# Mutating a minibinder against a Dreissena polymorpha B box-type domain-containing protein

Target sequence: MLIRNVYTSSFCSRSDDELGFYCRKCAIPICLRCKVTVHEQNTTGNLSDVAFEIRVLLTDMLKCAQGVLPKFHGHFNDMTYYSDHLEKEREKLKEEIIEQVRSELFL

Starting binder, 94 residues: SSFFANFDNMSKEEKSELFEAILLIIIKLLKIGTEEAIEDAEESFEEVIEIAKKDEQVAEIVEEILIEFAKSGNPDEAKAGKHMLKAFKKALKN

Here is the predicted structure of the unmutated complex.
Amino acid sequence: MLIRNVYTSSFCSRSDDELGFYCRKCAIPICLRCKVTVHEQNTTGNLSDVAFEIRVLLTDMLKCAQGVLPKFHGHFNDMTYYSDHLEKEREKLKEEIIEQVRSELFL
Amino acid sequence: SSFFANFDNMSKEEKSELFEAILLIIIKLLKIGTEEAIEDAEESFEEVIEIAKKDEQVAEIVEEILIEFAKSGNPDEAKAGKHMLKAFKKALKN
Repeated sequence: MLIRNVYTSSFCSRSDDELGFYCRKCAIPICLRCKVTVHEQNTTGNLSDVAFEIRVLLTDMLKCAQGVLPKFHGHFNDMTYYSDHLEKEREKLKEEIIEQVRSELFL
Repeated sequence: SSFFANFDNMSKEEKSELFEAILLIIIKLLKIGTEEAIEDAEESFEEVIEIAKKDEQVAEIVEEILIEFAKSGNPDEAKAGKHMLKAFKKALKN
């Protein structure tokens, strides 16, 4: 598949254990050993459940882009369920959108 | 907010925000790295490509976003941006 190989492994680099959990604070997948040690006090979730939550939102956004869903604004607000990491990565785009809008208003 | 309920009524800037969010979510699924998450990321990226094949404005928007990801100071985003840009450009030539 065209983009399958971007990231290398579903195994923990520390222990070779399977990555079965997700640390919401650190925004990374983790193994059970890391969950109960390094990430012990962090909010975590089952990795499959977190991936499913993300997939549902992605599906709705794609349906909006395909003209199937009439309400993008409501689904955009659902994006606030994402981790701080995802929101921080969006900061650059938000600044660019604001600058583009300002440019259009001052034609 | 300047976001609208209907894609056809969205400005270029609003469409760009939507596709950046879609592409960042695809990256997050690739980082999660379960077989199911990778399959979802691949299927979603193929849907982005299909939309871009039918809408030249979307093709331009997506390419611009992937170029900016490839230049990102965030190493995970930069790595994903480079791979996705290569795949996107190859797919649009077909």

The site has two main parts. On the target's helical face, I54, L58, M61, L62 and A65 offer a hydrophobic surface, bordered by R55 and Q66, with Y22 and L47 toward one end. The binder covers it with helices 1 and 2. The target's N-terminal stretch, M1 to Y7, meets binder L30 and K31 along with helices 2 and 4.

All structures and effects on binding here are computed, not measured. Each candidate is made from the current lead, initially the starting binder, and compared with it.

## L18->S and E47->Q

The model suggests that L18->S with E47->Q leaves affinity where it was. Binder L18 lies against target M61, A65 and F72, whereas the small, polar serine only grazes M61 in a shifted pose. Q47 keeps glutamate's contact with target L62 and hydrogen bond to Q66, neither of which needs a charge. The current lead stays.

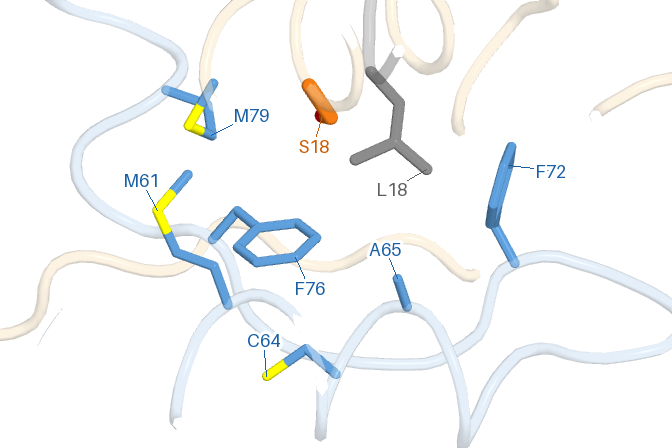
L18->S near target M61, A65 and F72, with the old side chain gray, the new one orange and target residues blue. Throughout, dashed lines are the polar contacts of just the one model drawn; the text counts only contacts that most of the models share.

## E13->M, I32->Y, T34->W and E47->Y

With these four mutations, affinity will probably decrease, and no reliable pose emerges. Binder I32 normally nestles among target Y22, L47 and A51, with T34 also on L47. Two large aromatics may overcrowd that corner, though Y47 could contribute, as could M13, at a position with no steady target contact.

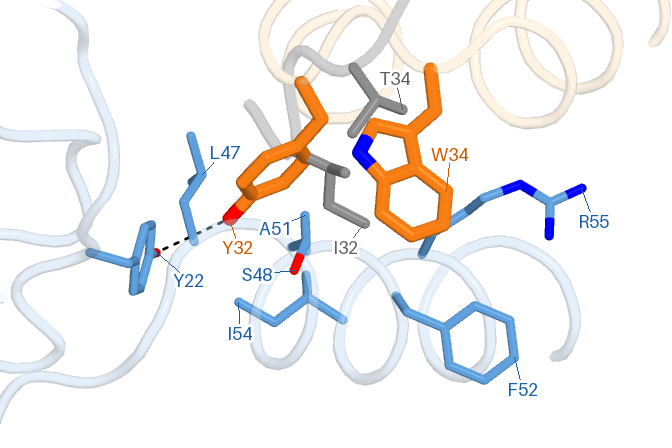
I32->Y and T34->W near target Y22, L47 and A51.

## E35->A and E47->M

Carrying E35->A and E47->M, the binder probably holds on as well as the current lead. A35 gives up the salt bridge to target R4, and M47 still rests on target L62 without bonding to Q66. Both polar links look dispensable, although a new backbone hydrogen bond from binder G33 to target S10 may compensate.

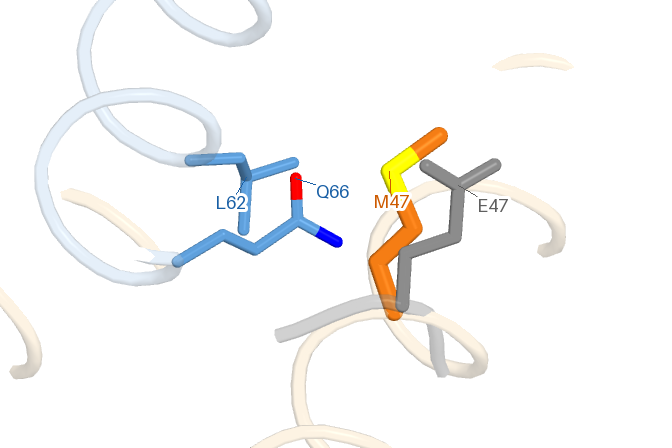
E47->M beside target L62 and Q66.

## L30->I, E42->Q, E47->H and K79->L

This combination is predicted to reduce affinity, and the model cannot place it confidently. Three mutations disturb contacts with the target's N-terminal stretch: binder L30 covers I3, V6 and Y7, E42 pairs with R4, and K79 bonds to V6's backbone. Glutamine lacks the charge and leucine the hydrogen-bond donor, but no single culprit is isolated.

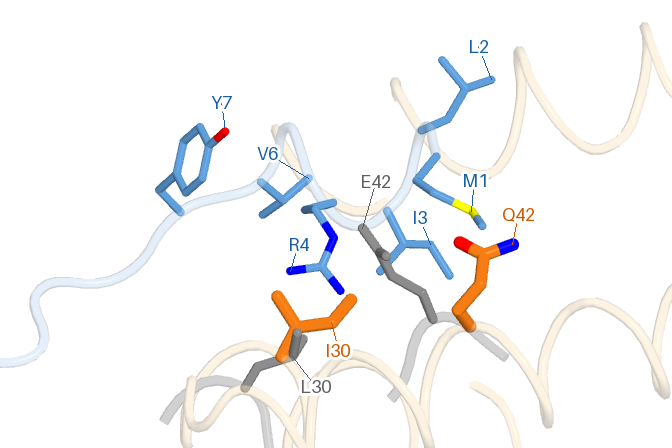
L30->I and E42->Q near target I3, R4, V6 and Y7.

## F4->M, F7->V and E77->M

Predicted binding after these mutations remains comparable. Binder V7 keeps phenylalanine's contact with target A65, while in a shifted pose M4 reaches target C64 and M77 reaches L105 and F106. The added hydrophobic contact brings no net gain, so the current lead stays.

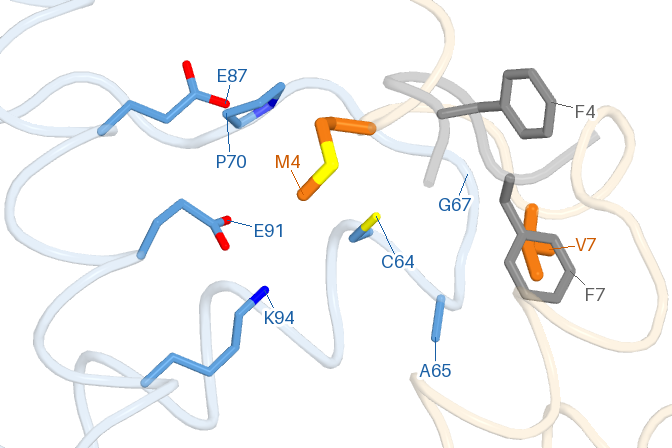
F4->M and F7->V near target C64, A65 and P70.

## I38->A and E68->Q

The model suggests that I38->A with E68->Q leaves affinity unchanged. Alanine still touches target R4, and binder E39 gains a salt bridge to that arginine as the pose moves. Position 68, on helix 3, makes no steady target contact either way. Isoleucine's bulk seems unnecessary at 38.

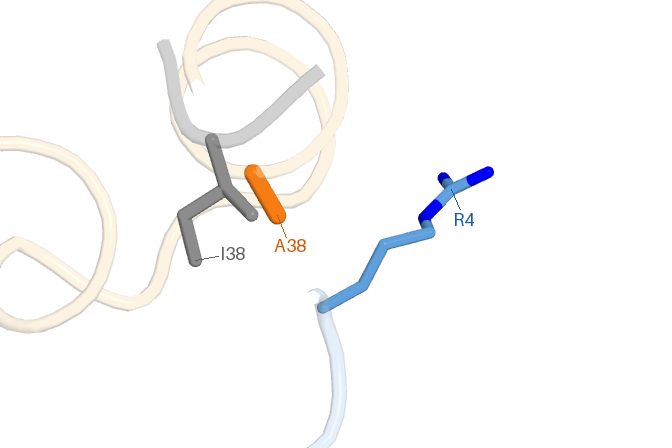
I38->A beside target R4.

## K31->R, E42->K and I51->F

Given these mutations, affinity will probably drop, and the complex has no dependable pose. Binder K42 puts a positive charge where glutamate paired with target R4, so repulsion is plausible. However, R31 also alters a residue lying on target Y7, and F51 adds bulk where isoleucine meets target A65 and Q66.

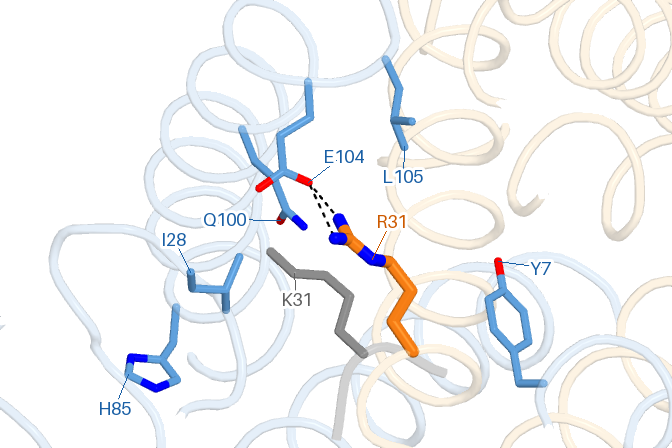
K31->R with target Y7 and I28.

## A5->G and I38->L

Carrying A5->G and I38->L, the binder is probably no different in strength from the current lead. Loop position 5 has no steady target contact, and L38 leans on target R4 as isoleucine does. Position 38 again appears undemanding about aliphatic shape.

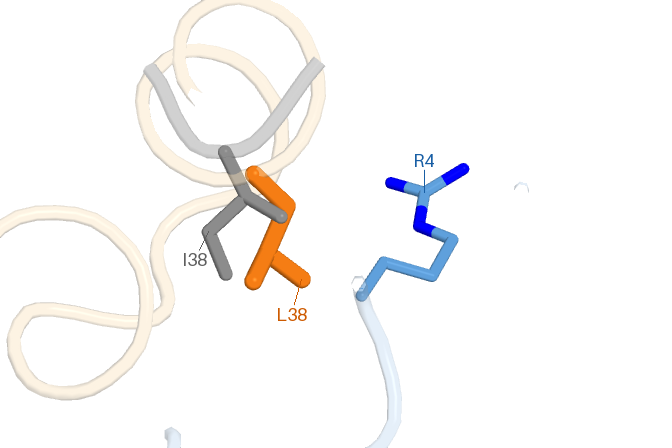
I38->L beside target R4.

## G33->D and D76->I

The G33->D, D76->I variant is expected to have lower affinity, and its placement is uncertain. Binder G33 sits in a loop grazing target S10, while D76 lies against target Y7 and hydrogen-bonds to it through its own backbone. Losing glycine's flexibility or adding a branched side chain at 76 could distort either region.

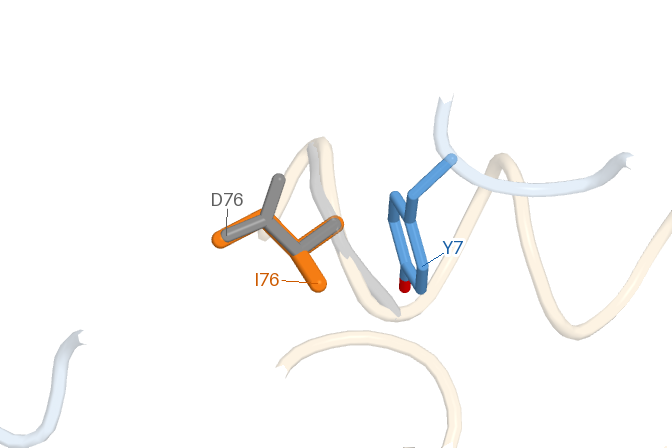
D76->I beside target Y7.

## F4->Q, K28->Y, E42->I and N74->R

Modelled binding deteriorates after these mutations, with no trustworthy pose. Binder positions 4 and 74 have no steady target contact in the current lead, which puts suspicion on the others. Y28 brings a large ring to a spot against target Y22 and I54, and I42 cannot make glutamate's polar bonds with target R4.

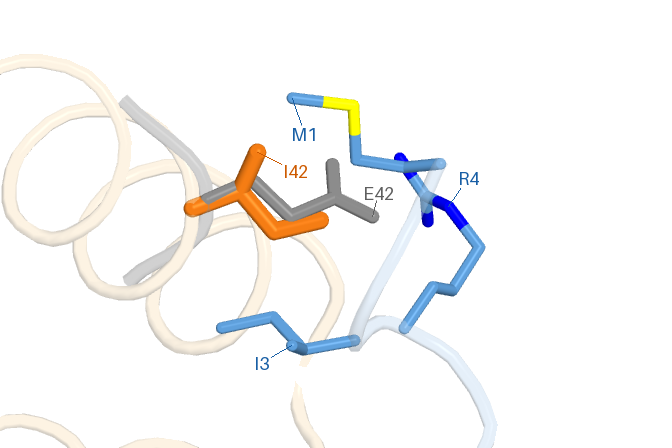
E42->I near target M1, I3 and R4.

## L18->M, A41->V and E46->P

The model suggests that this trio lowers affinity, and it finds no convincing pose. Binder M18 is a conservative replacement for the leucine on target M61 and A65. Helix 2 seems likelier to be the trouble: V41 adds bulk near target I3, and proline, replacing a residue on target M1, tends to break helices.

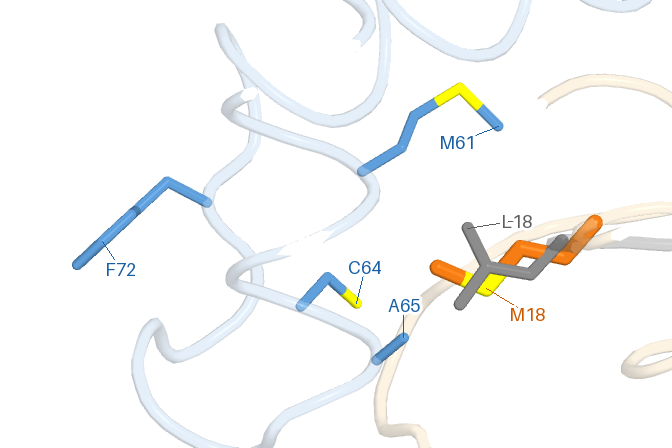
L18->M near target M61, A65 and F72.

## F19->A, L29->Y and S44->N

With these substitutions, affinity will probably fall, and the binding mode becomes unclear. All three face the target's helical surface. Binder A19 removes the ring resting on target A65, while Y29 and N44 enlarge the residues against target I54 and L58. A gap or crowding could each spoil the fit.

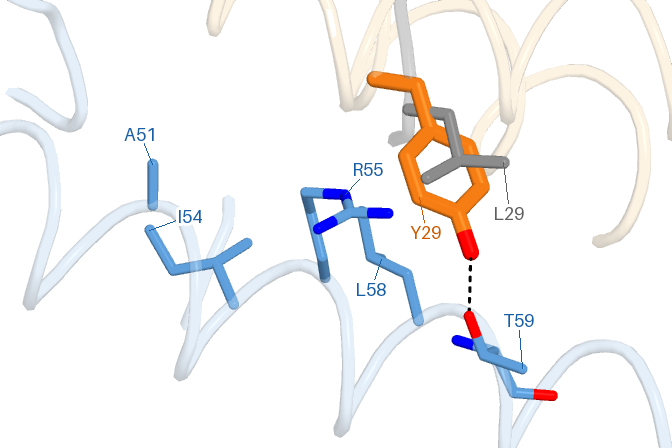
L29->Y near target I54, R55 and L58.

## I25->A and I38->K

Carrying I25->A and I38->K, the binder is probably far stronger than the current lead. Binder I25 presses on target L58 and M61, whereas alanine only brushes them and neighbouring residues. The pose shifts, bringing binder L30 against target R4 and I32 against V50, so the smaller residue may let helix 1 seat better.

K38 is harder to explain: it puts a like charge beside target R4, and binder E42 loses its salt bridge there. Neither mutation is tested alone, and both go into the new lead.

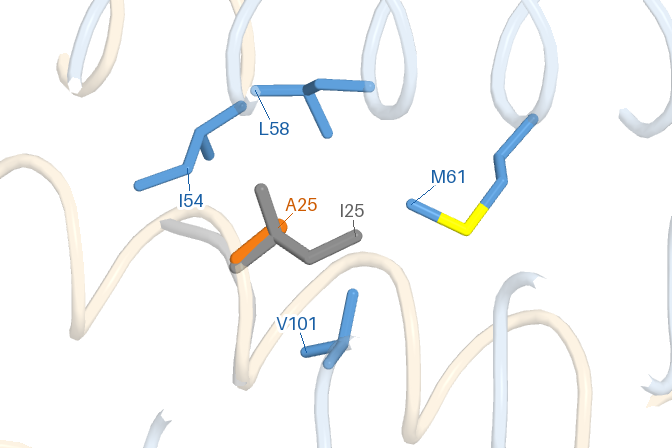
I25->A near target I54, L58 and M61, with the old binder laid onto the new pose.

## L24->T, E42->D and H83->R

This set is predicted to be affinity-neutral. Binder T24 loses leucine's contacts with target L105 and F106, and R83 stays on target V6 while bonding to N5's backbone. D42 keeps glutamate's hydrogen bonds to the backbone of target I3 and R4 and adds L2, so a shorter acid seems acceptable. The current lead stays.

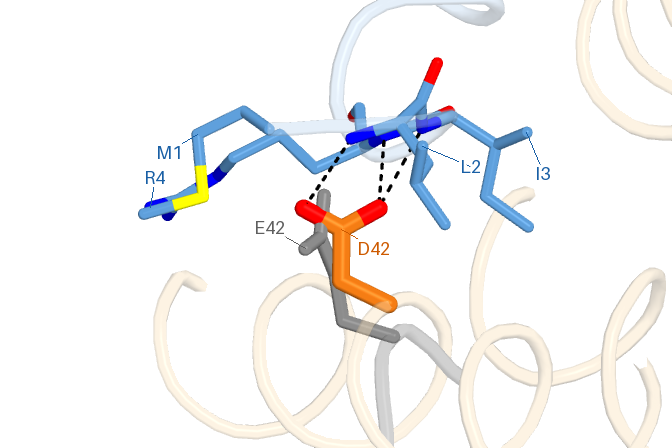
E42->D beside target M1, L2, I3 and R4.

## M10->L, E17->V, K31->L and K38->Y

Predicted binding worsens after these mutations. Binder L31 loses lysine's contact with target Y7 and its hydrogen bond to A27's backbone. Y38 engages target Y7 and T8 instead of R4, so removing the like charge does not rescue this combination. Positions 10 and 17 remain marginal contacts, and binder K28 slips off target Y22 and I54.

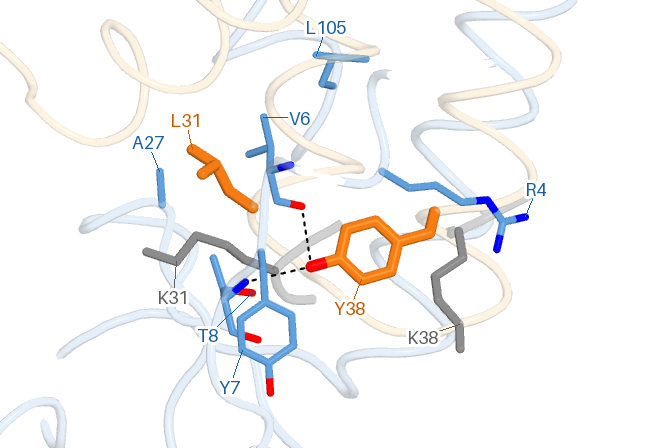
K38->Y and K31->L near target R4, Y7, T8 and A27.

## S2->R, K28->H and I49->D

The model suggests that these mutations raise affinity. Binder K28 rests against target Y22, I54 and L105; in the shifted pose, H28 hydrogen-bonds to Y22 and touches Y82. A compact polar ring may suit this spot better than the larger tyrosine tried earlier. Still, R2 and D49 could matter indirectly: neither has a steady target contact, and D49 gives up one with target M1. All three enter the current lead.

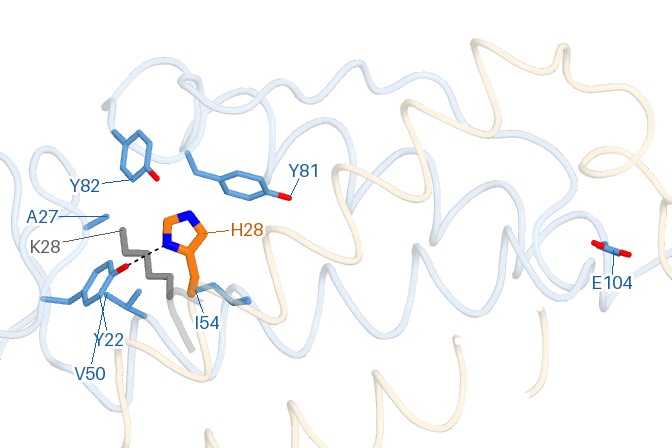
K28->H near target Y22, I54 and Y82.

## L30->W and E39->S

With L30->W and E39->S, affinity will probably decline. Binder W30 keeps target I3 and Y7 but loses R4, while position 39 only skims R4 before and after. Binder E42 and K79 lose hydrogen bonds to the backbone of target I3 and V6, suggesting that the big ring displaces the N-terminal stretch.

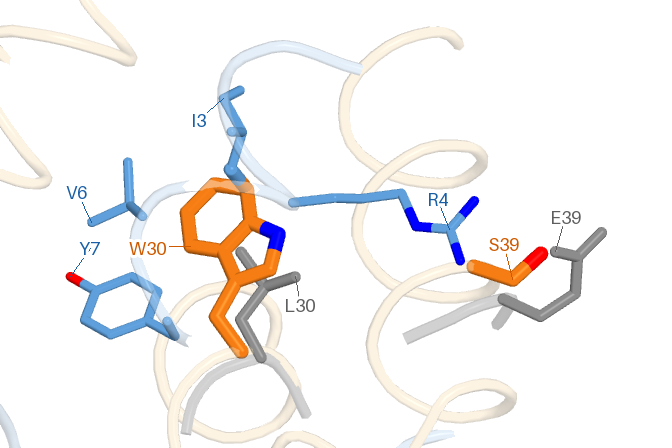
L30->W and E39->S near target I3, R4, V6 and Y7.

## F7->L, E17->D and A25->I

Carrying these mutations, the binder is probably weaker than the current lead. Binder L7 still meets target A65, and position 17 stays peripheral. Restored I25 touches target L57, L58 and M61, where alanine touched L58, but binder A21 loses target M61, L29 loses A51, and K31 loses its bond to A27. This supports the idea that isoleucine props helix 1 away, without isolating it.

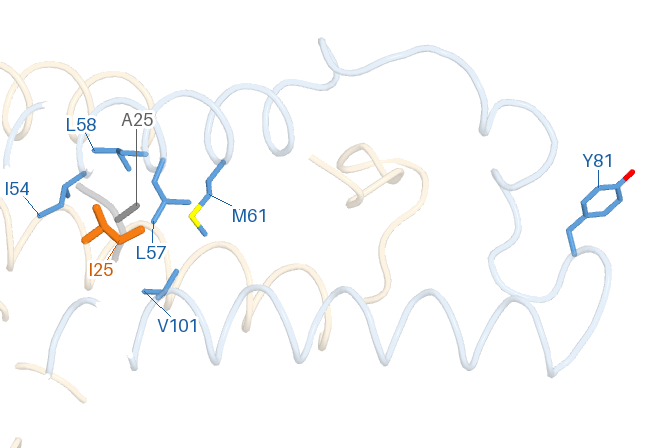
A25->I near target L57, L58 and M61.

## A5->G, F7->S, L24->Q and H83->V

This variant is predicted to enhance affinity. Binder V83 keeps histidine's contact with target V6 and adds I3, a sensible hydrophobic match. As the pose shifts, binder E42 regains its salt bridge to target R4 but loses its bond to I3's backbone. S7 leaves target A65, and positions 5 and 24 have no steady contact before or after. The credit cannot be divided, and all four are kept.

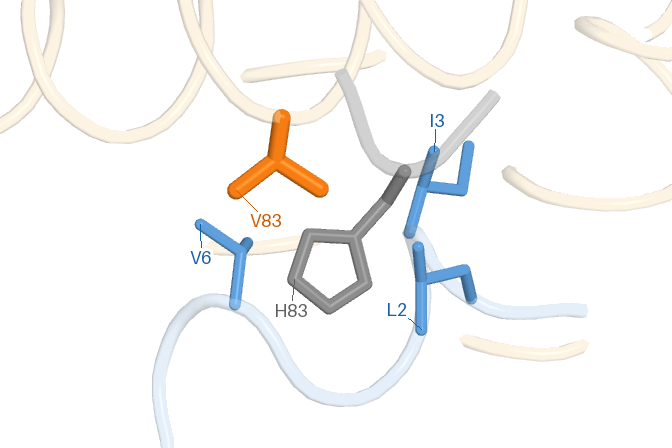
H83->V near target L2, I3 and V6.

## The resulting design

The best design overall carries S2->R, A5->G, F7->S, L24->Q, I25->A, K28->H, I38->K, I49->D and H83->V. It is predicted to bind far better than the starting binder, with a confidently modelled interface.

Final sequence: SRFFGNSDNMSKEEKSELFEAILQAIIHLLKIGTEEAKEDAEESFEEVDEIAKKDEQVAEIVEEILIEFAKSGNPDEAKAGKVMLKAFKKALKN

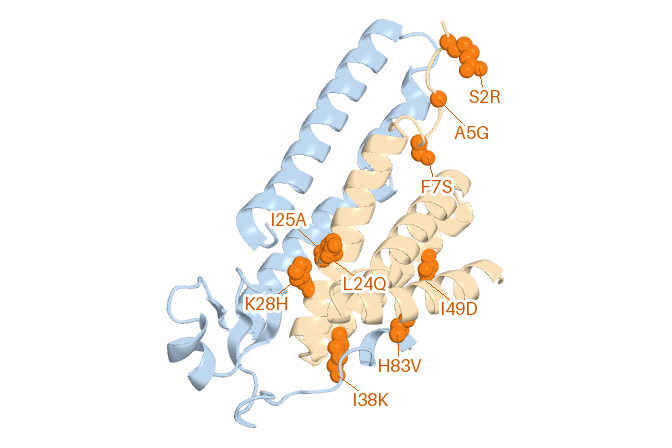
The final complex, with the target pale blue, the binder pale orange and side chains differing from the start as orange spheres.

## What this target wants

On the target's helical face, the predictions favor hydrophobic side chains of moderate size: binder I22 and I26 on target L58, L29 on A51 and I54, and I32 between Y22 and V50. Binder L18, F19 and I51 cover target A65, although serine at 18 is tolerated. The favored designs keep position 25 small and offer target Y22 a hydrogen bond from H28. At the border, binder D40 pairs with target R55, while position 47 accepts glutamate, glutamine or methionine.

Along the target's N-terminal stretch, they favor binder L30, F45 and V83 around target I3, K31 and D76 on Y7, and K79 bonding to V6's backbone. Position 42 seems to want an acid, perhaps as much for backbone hydrogen bonds as for the salt bridge to target R4, which comes and goes among improved designs.

The predictions argue against large aromatics at binder positions 28 to 30, 32 and 34, non-acidic residues at 42, and proline within helix 2. These warnings all come from combined mutations, so treat them as tendencies. Extra contact alone earns little here, and how the helices sit appears to matter more.